# Mutational analysis of a minibinder against a DUF1376 protein

The target was a DUF1376 domain-containing protein from Burkholderiaceae.

Target sequence: MQVDIPPLTPADCDLRDFAFMPLDVVRLRDSDMTALVSGDEFRSAVLLWCASWHQTPAASLPDDDRVLSNLAGFGFAVDAWRAIREGALHGWVKCADGRLYHPVVAEKAREAWRGKLKQRWETEKARVKKHNQRHETNYVVPDFDEWLSLGRPLTVLGDTPHVSPGTHDGCPGDVPP

Starting binder sequence: MSDDSIQFTRPQPSFSGKAVKSVYASFEDGDIVLTVEFEDGSPLEGSREERDRIIDVLYEMLKEYRRRR

All structures and effects on binding described here were predicted by computation, not measured.

## 1. Tyr59 to Phe

The first variant changed binder helix residue Tyr59 to Phe. The tyrosine lay against target Thr34, Ser38, Gly39 and Phe42 and hydrogen-bonded to the backbone of Val37 and Gly39. The mutation was predicted to hurt binding, so the starting design remained the baseline, the best design so far. Phenylalanine kept the packing but lost the hydrogen bonds, suggesting that the hydroxyl anchored the ring.

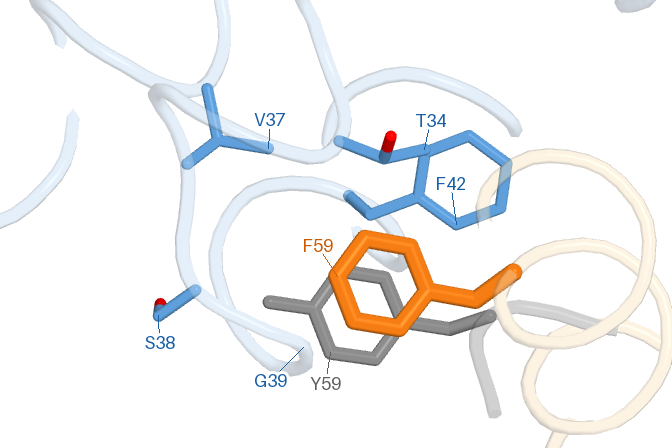
Tyr59 to Phe beside target Thr34, Val37, Ser38, Gly39 and Phe42, with the old side chain gray, the new one orange and target residues blue. The close-ups each come from a single predicted structure, whose polar contacts are dashed; the text follows the consensus of the predictions, so the two can differ.

## 2. Leu34 to Gln

Binder Leu34, on the second strand, only grazed target Leu23. The sequence with Gln here was predicted to bind far more loosely and was discarded. No reliable pose emerged. So marginal a contact hardly explains the loss; the leucine may instead have supported the binder's hydrophobic core, where a polar amide would be costly.

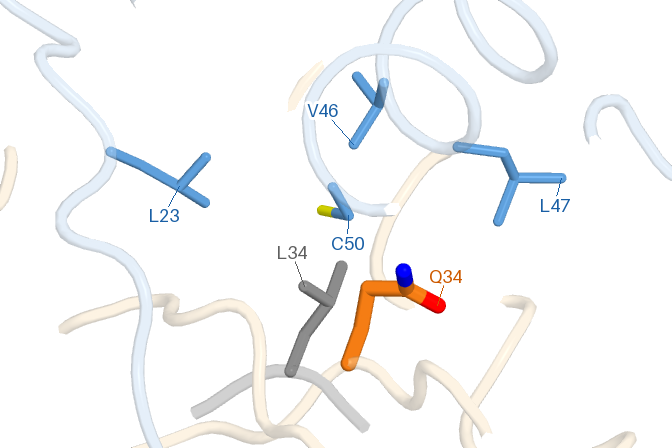
Leu34 to Gln with target Leu23, Val46, Leu47 and Cys50.

## 3. Val23 to Pro, Ala25 to Phe and Ile32 to Thr

Binder Val23 and Ala25, on the first strand, made backbone hydrogen bonds with target Leu23 and Met21, respectively. Val23 also contacted target Leu23 and Val25, Ala25 touched Cys50, and second-strand Ile32 met Leu47 and Cys50. Against the baseline, the variant was modelled as a much weaker binder and was dropped.

It could not be placed with confidence. Proline lacks an amide hydrogen and could have disrupted strand pairing, although crowding by phenylalanine or the polarity of threonine may also have contributed.

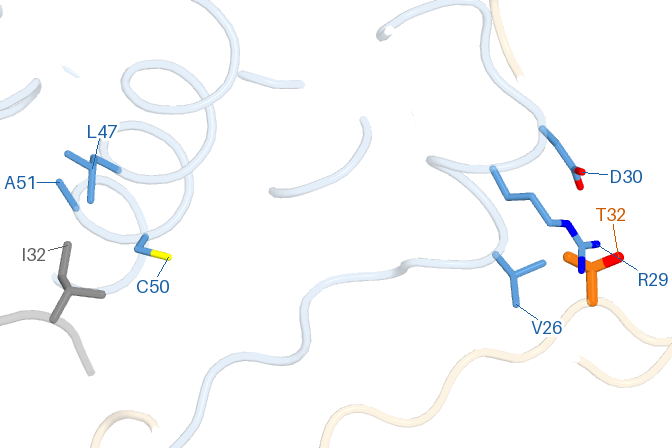
Ile32 to Thr, overlaid on the earlier design's pose, near target Leu47, Cys50 and Ala51.

## 4. Ile6 to Val, Lys21 to Asp and Val23 to Pro

In the binder, loop residue Ile6 had no lasting target contact, first-strand Lys21 brushed target Val25, and Val23 paired with target Leu23. Together the mutations seemed, in the predictions, to hurt binding severely, and none was kept. The pose was again uncertain. Proline was a plausible cause, being shared with the previous variant, but was never tested alone.

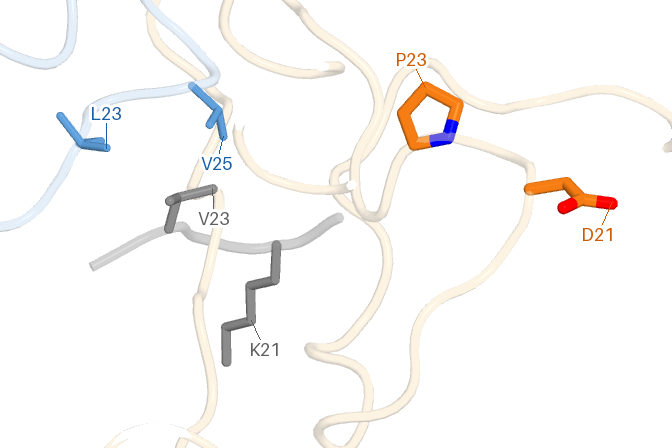
Val23 to Pro and Lys21 to Asp, overlaid on the earlier design's pose, beside target Leu23 and Val25.

## 5. Asp52 to Tyr, Asp56 to Gln and Leu62 to Gln

On the binder helix, Asp52 rested against target Arg43, Asp56 formed a salt bridge with it, and Leu62 contacted Leu28, Arg29, Thr34 and Phe42. The mutated sequence was expected to bind far more loosely and was rejected. No dependable pose was obtained. Removing the negative charges around the arginine and putting an amide on a largely nonpolar patch could each have been responsible.

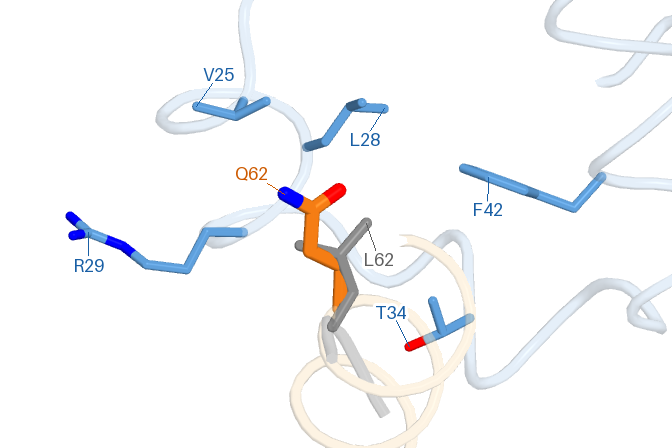
Leu62 to Gln, overlaid on the earlier design's pose, among target Val25, Leu28, Arg29, Thr34 and Phe42.

## 6. Ser26 to Glu, Ile55 to Val and Tyr59 to Phe

Binder Ser26, on the first strand, touched target Phe20. In the helix, Ile55 lay on target Phe42, Arg43, Val46 and Leu47, and Tyr59 bonded to the target backbone. Predicted binding was far weaker than for the baseline, which stood.

The variant had no well-defined pose. Since Tyr59 to Phe alone had cost less, the shorter valine or the charge beside Phe20 probably added to the loss.

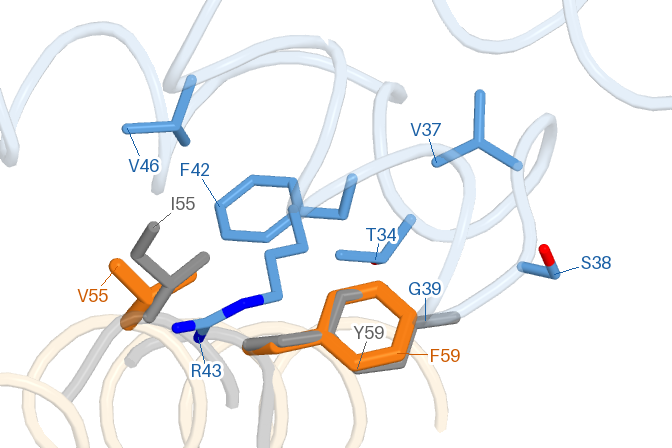
Tyr59 to Phe and Ile55 to Val with target Val37, Gly39, Phe42, Arg43 and Val46.

## 7. Val57 to Gln

Binder Val57 sat in the helix without persistent target contact. Its mutation to Gln was predicted to help binding, and the variant became the baseline. Glutamine made no steady contact either, and binder Arg66 lost its packing against target Asp32, so the contacts did not explain the gain. Glutamine suits helices better than β-branched valine does and may have stabilized the binder.

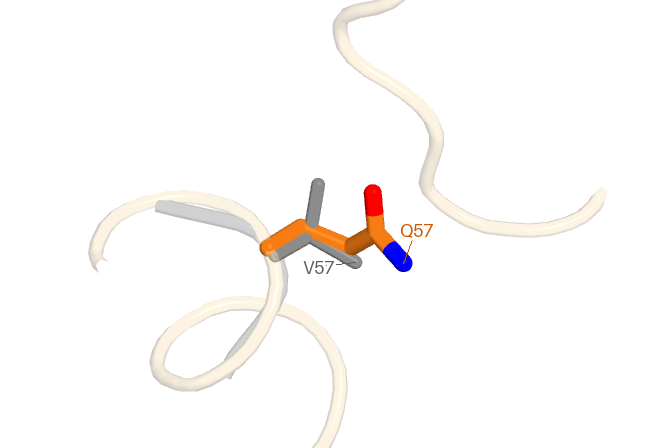
Val57 to Gln, with no target residue close enough to draw.

## 8. Val23 to Met, Glu45 to Arg and Leu62 to Phe

Binder Val23 lay against target Leu23 and Val25, third-strand Glu45 had no regular target contact, and helical Leu62 met Leu28, Arg29, Thr34 and Phe42. The sequence containing these mutations was computed to bind more tightly, and all were carried forward.

Met23 preserved the backbone pairing and packing, while Arg45 remained off the interface. Phe62 exchanged target Thr34 for Val25, perhaps filling the hydrophobic patch more fully. Binder Arg66 gained a hydrogen bond to the target Ser31 backbone, whereas binder Ile55 and Leu58 lost contact with target Leu47 and Phe42, respectively. No single mutation could be credited.

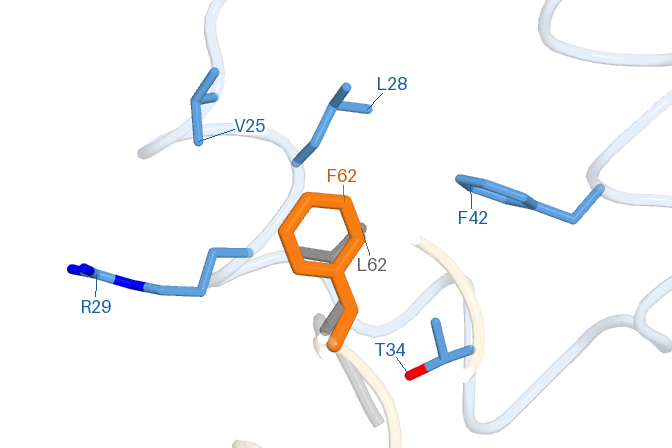
Leu62 to Phe among target Val25, Leu28, Arg29, Thr34 and Phe42.

## 9. Met23 to Tyr, Ile55 to Trp and Arg66 to Asn

Binder Met23 contacted target Leu23 and Val25, and Ile55 contacted Phe42, Arg43 and Val46. Arg66, late in the helix, bonded to target Ser31 and formed a salt bridge with Asp32. Relative to the baseline, the variant was predicted to bind much more weakly and was set aside.

Tyr23 kept the strand pairing but lost target Val25, Trp55 traded Arg43 for Leu23, and Asn66 merely skimmed Ser31 and Thr34. A new backbone bond between binder Phe27 and target Ala19 did not compensate. The lost salt bridge and ill-fitting rings were both possible causes.

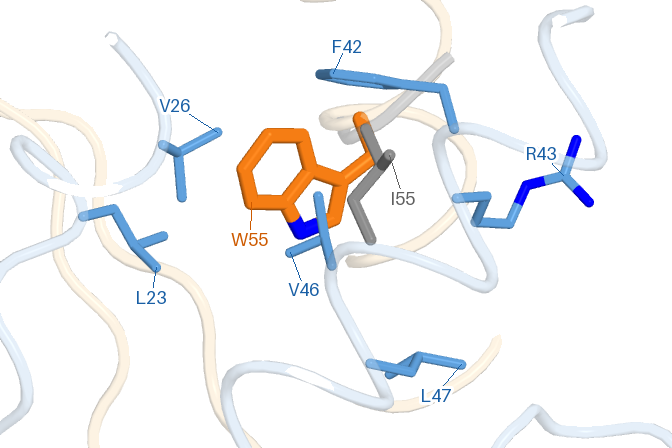
Ile55 to Trp with target Leu23, Phe42, Arg43, Val46 and Leu47.

## 10. Arg69 to Lys

The binder's terminal Arg69 formed a salt bridge with target Asp30. Mutation to Lys seemed not to matter for predicted binding and was not adopted. Lysine made no stable contact, suggesting that this bridge, on a probably mobile terminus, contributed little.

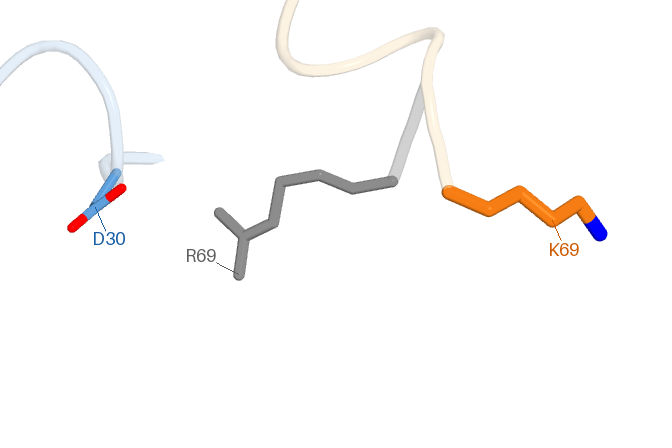
Arg69 to Lys beside target Asp30.

## 11. Asp3 to Glu, Ile6 to Leu and Ala19 to Thr

None of these binder loop residues consistently touched the target. The mutated sequence was expected to bind about as tightly as the baseline, which was retained. The replacements also stayed off the interface, where such mild changes were presumably easy to accommodate.

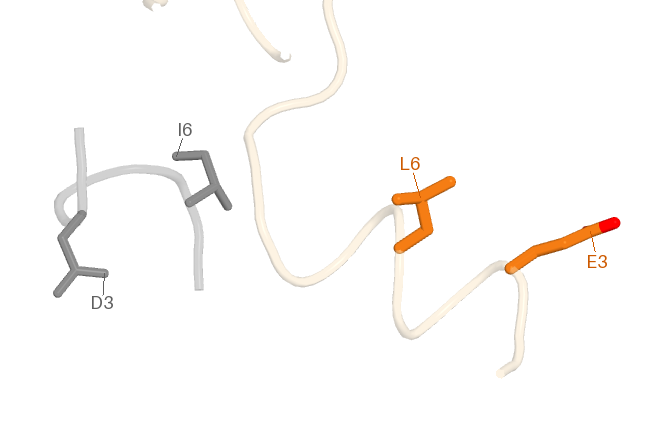
Ile6 to Leu and Asp3 to Glu, with the old binder overlaid on the new pose and no target residue close enough to draw.

## 12. Ala25 to Phe, Phe27 to Leu and Phe62 to Tyr

On the binder's first strand, Ala25 touched target Cys50, and Phe27 met Met21, Cys50, Trp53 and His54. Helical Phe62 covered target Val25, Leu28, Arg29 and Phe42. The variant was modelled as far weaker than the baseline and was abandoned.

Phe25 added packing on target Met21 and Val46, but Leu27 retained only His54, and Tyr62 lost Val25 and Phe42. The smaller leucine and the added hydroxyl may both have compromised hydrophobic packing, though neither was isolated.

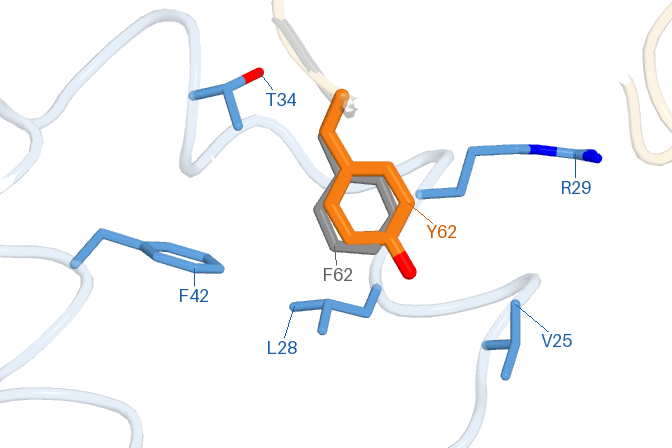
Phe62 to Tyr among target Val25, Leu28, Arg29, Thr34 and Phe42.

## 13. Asp29 to Asn

Binder Asp29 occupied a loop without sustained target contact. Changing it to Asn appeared to leave predicted binding essentially unaltered, and the baseline stood. Asparagine also found no partner, implying that the charge was dispensable.

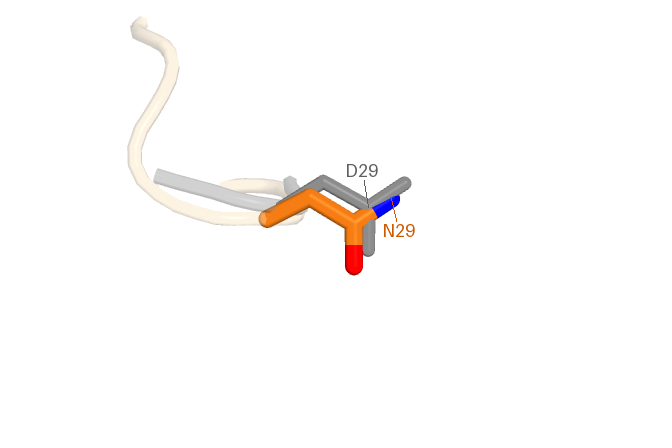
Asp29 to Asn, with no target residue near enough to show.

## 14. Gln7 to Glu

Binder Gln7, in the N-terminal loop, did not steadily engage the target. The sequence containing Glu was computed to bind with similar tightness and was not carried forward. The added charge likewise lay off the interface, which probably accounted for the lack of effect.

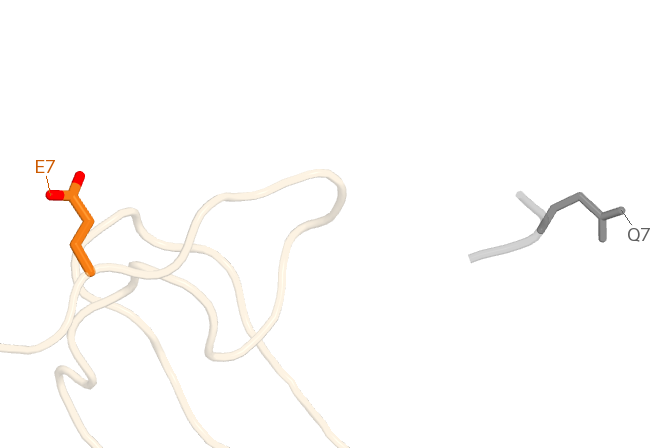
Gln7 to Glu, with the old binder overlaid on the new pose and no target residue near enough to show.

## 15. Ala25 to Phe

This mutation was next made alone, where binder Ala25 paired with the target Met21 backbone and touched Cys50. Compared with the baseline, the variant was predicted to bind more weakly and was discarded.

Phe25 kept those interactions and also reached target Met21, Leu23 and Val46. However, binder Phe27 left Met21 while gaining a backbone bond to target Ala19, and binder Tyr59 lost its bond to target Gly39. The ring probably crowded the interface and displaced its neighbours.

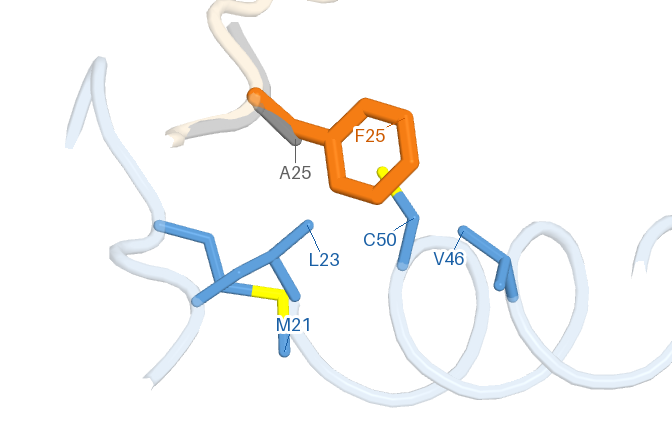
Ala25 to Phe with target Met21, Leu23, Val46 and Cys50.

## 16. Tyr59 to Phe, Phe62 to His and Arg66 to Thr

Along the binder helix, Tyr59 bonded to the target backbone, Phe62 filled the patch around Val25 and Phe42, and Arg66 engaged Ser31 and Asp32. The combination seemed to hurt predicted binding and was not kept.

Phe59 again lacked the hydrogen bonds, and His62 lost target Val25 and Phe42 while touching Thr34. Thr66 bonded to Thr34 and contacted Ala35 but gave up the salt bridge. The missing hydroxyl may have sufficed to explain the decline, leaving the other contributions uncertain.

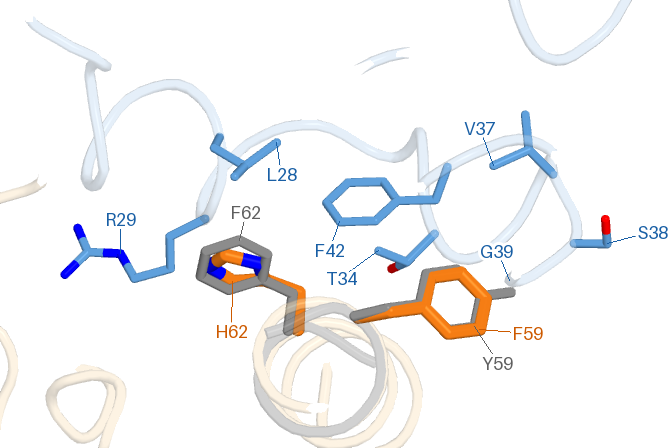
Tyr59 to Phe and Phe62 to His with target Leu28, Arg29, Thr34, Val37, Gly39 and Phe42.

## The best design and the requirements of the target

The best design was variant 8, carrying Val23 to Met, Glu45 to Arg, Val57 to Gln and Leu62 to Phe. It had a confidently modelled interface and was predicted to bind far better than the starting design.

Final binder sequence: MSDDSIQFTRPQPSFSGKAVKSMYASFEDGDIVLTVEFEDGSPLRGSREERDRIIDQLYEMFKEYRRRR

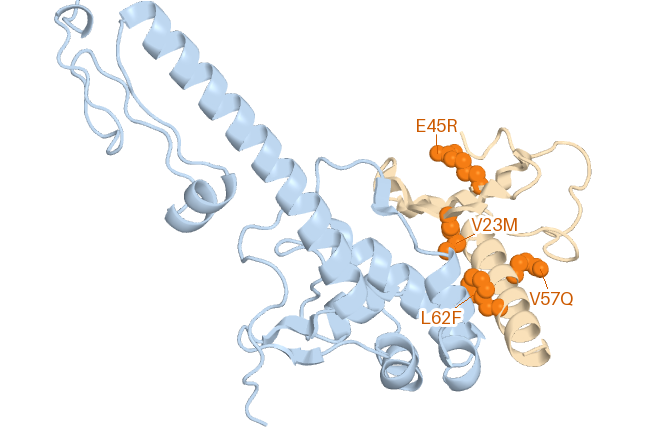
The final complex, with the target pale blue, the binder pale orange and side chains differing from the start as orange spheres.

The predictions favored a binder strand paired with target Met21 and Leu23, with methionine or valine at binder position 23, a small residue at 25 and phenylalanine at 27. On the binder helix they favored Ile55 against target Phe42 and Val46, a tyrosine at 59 to bond with the target backbone, and a nonpolar residue at 62, phenylalanine in the best design. Binder Asp56 and Arg66 complemented target Arg43 and Asp32. Off the interface, glutamine was preferred to valine at binder position 57, and the loop positions tested were largely tolerant.

The clearest changes to avoid, each predicted to weaken binding alone, were removing the binder's Tyr59 hydroxyl, enlarging Ala25 to phenylalanine and replacing Leu34 with glutamine. Proline at 23, polar groups at 62 and loss of charge at 56 or 66 also appeared unfavorable, but were tested only alongside other mutations.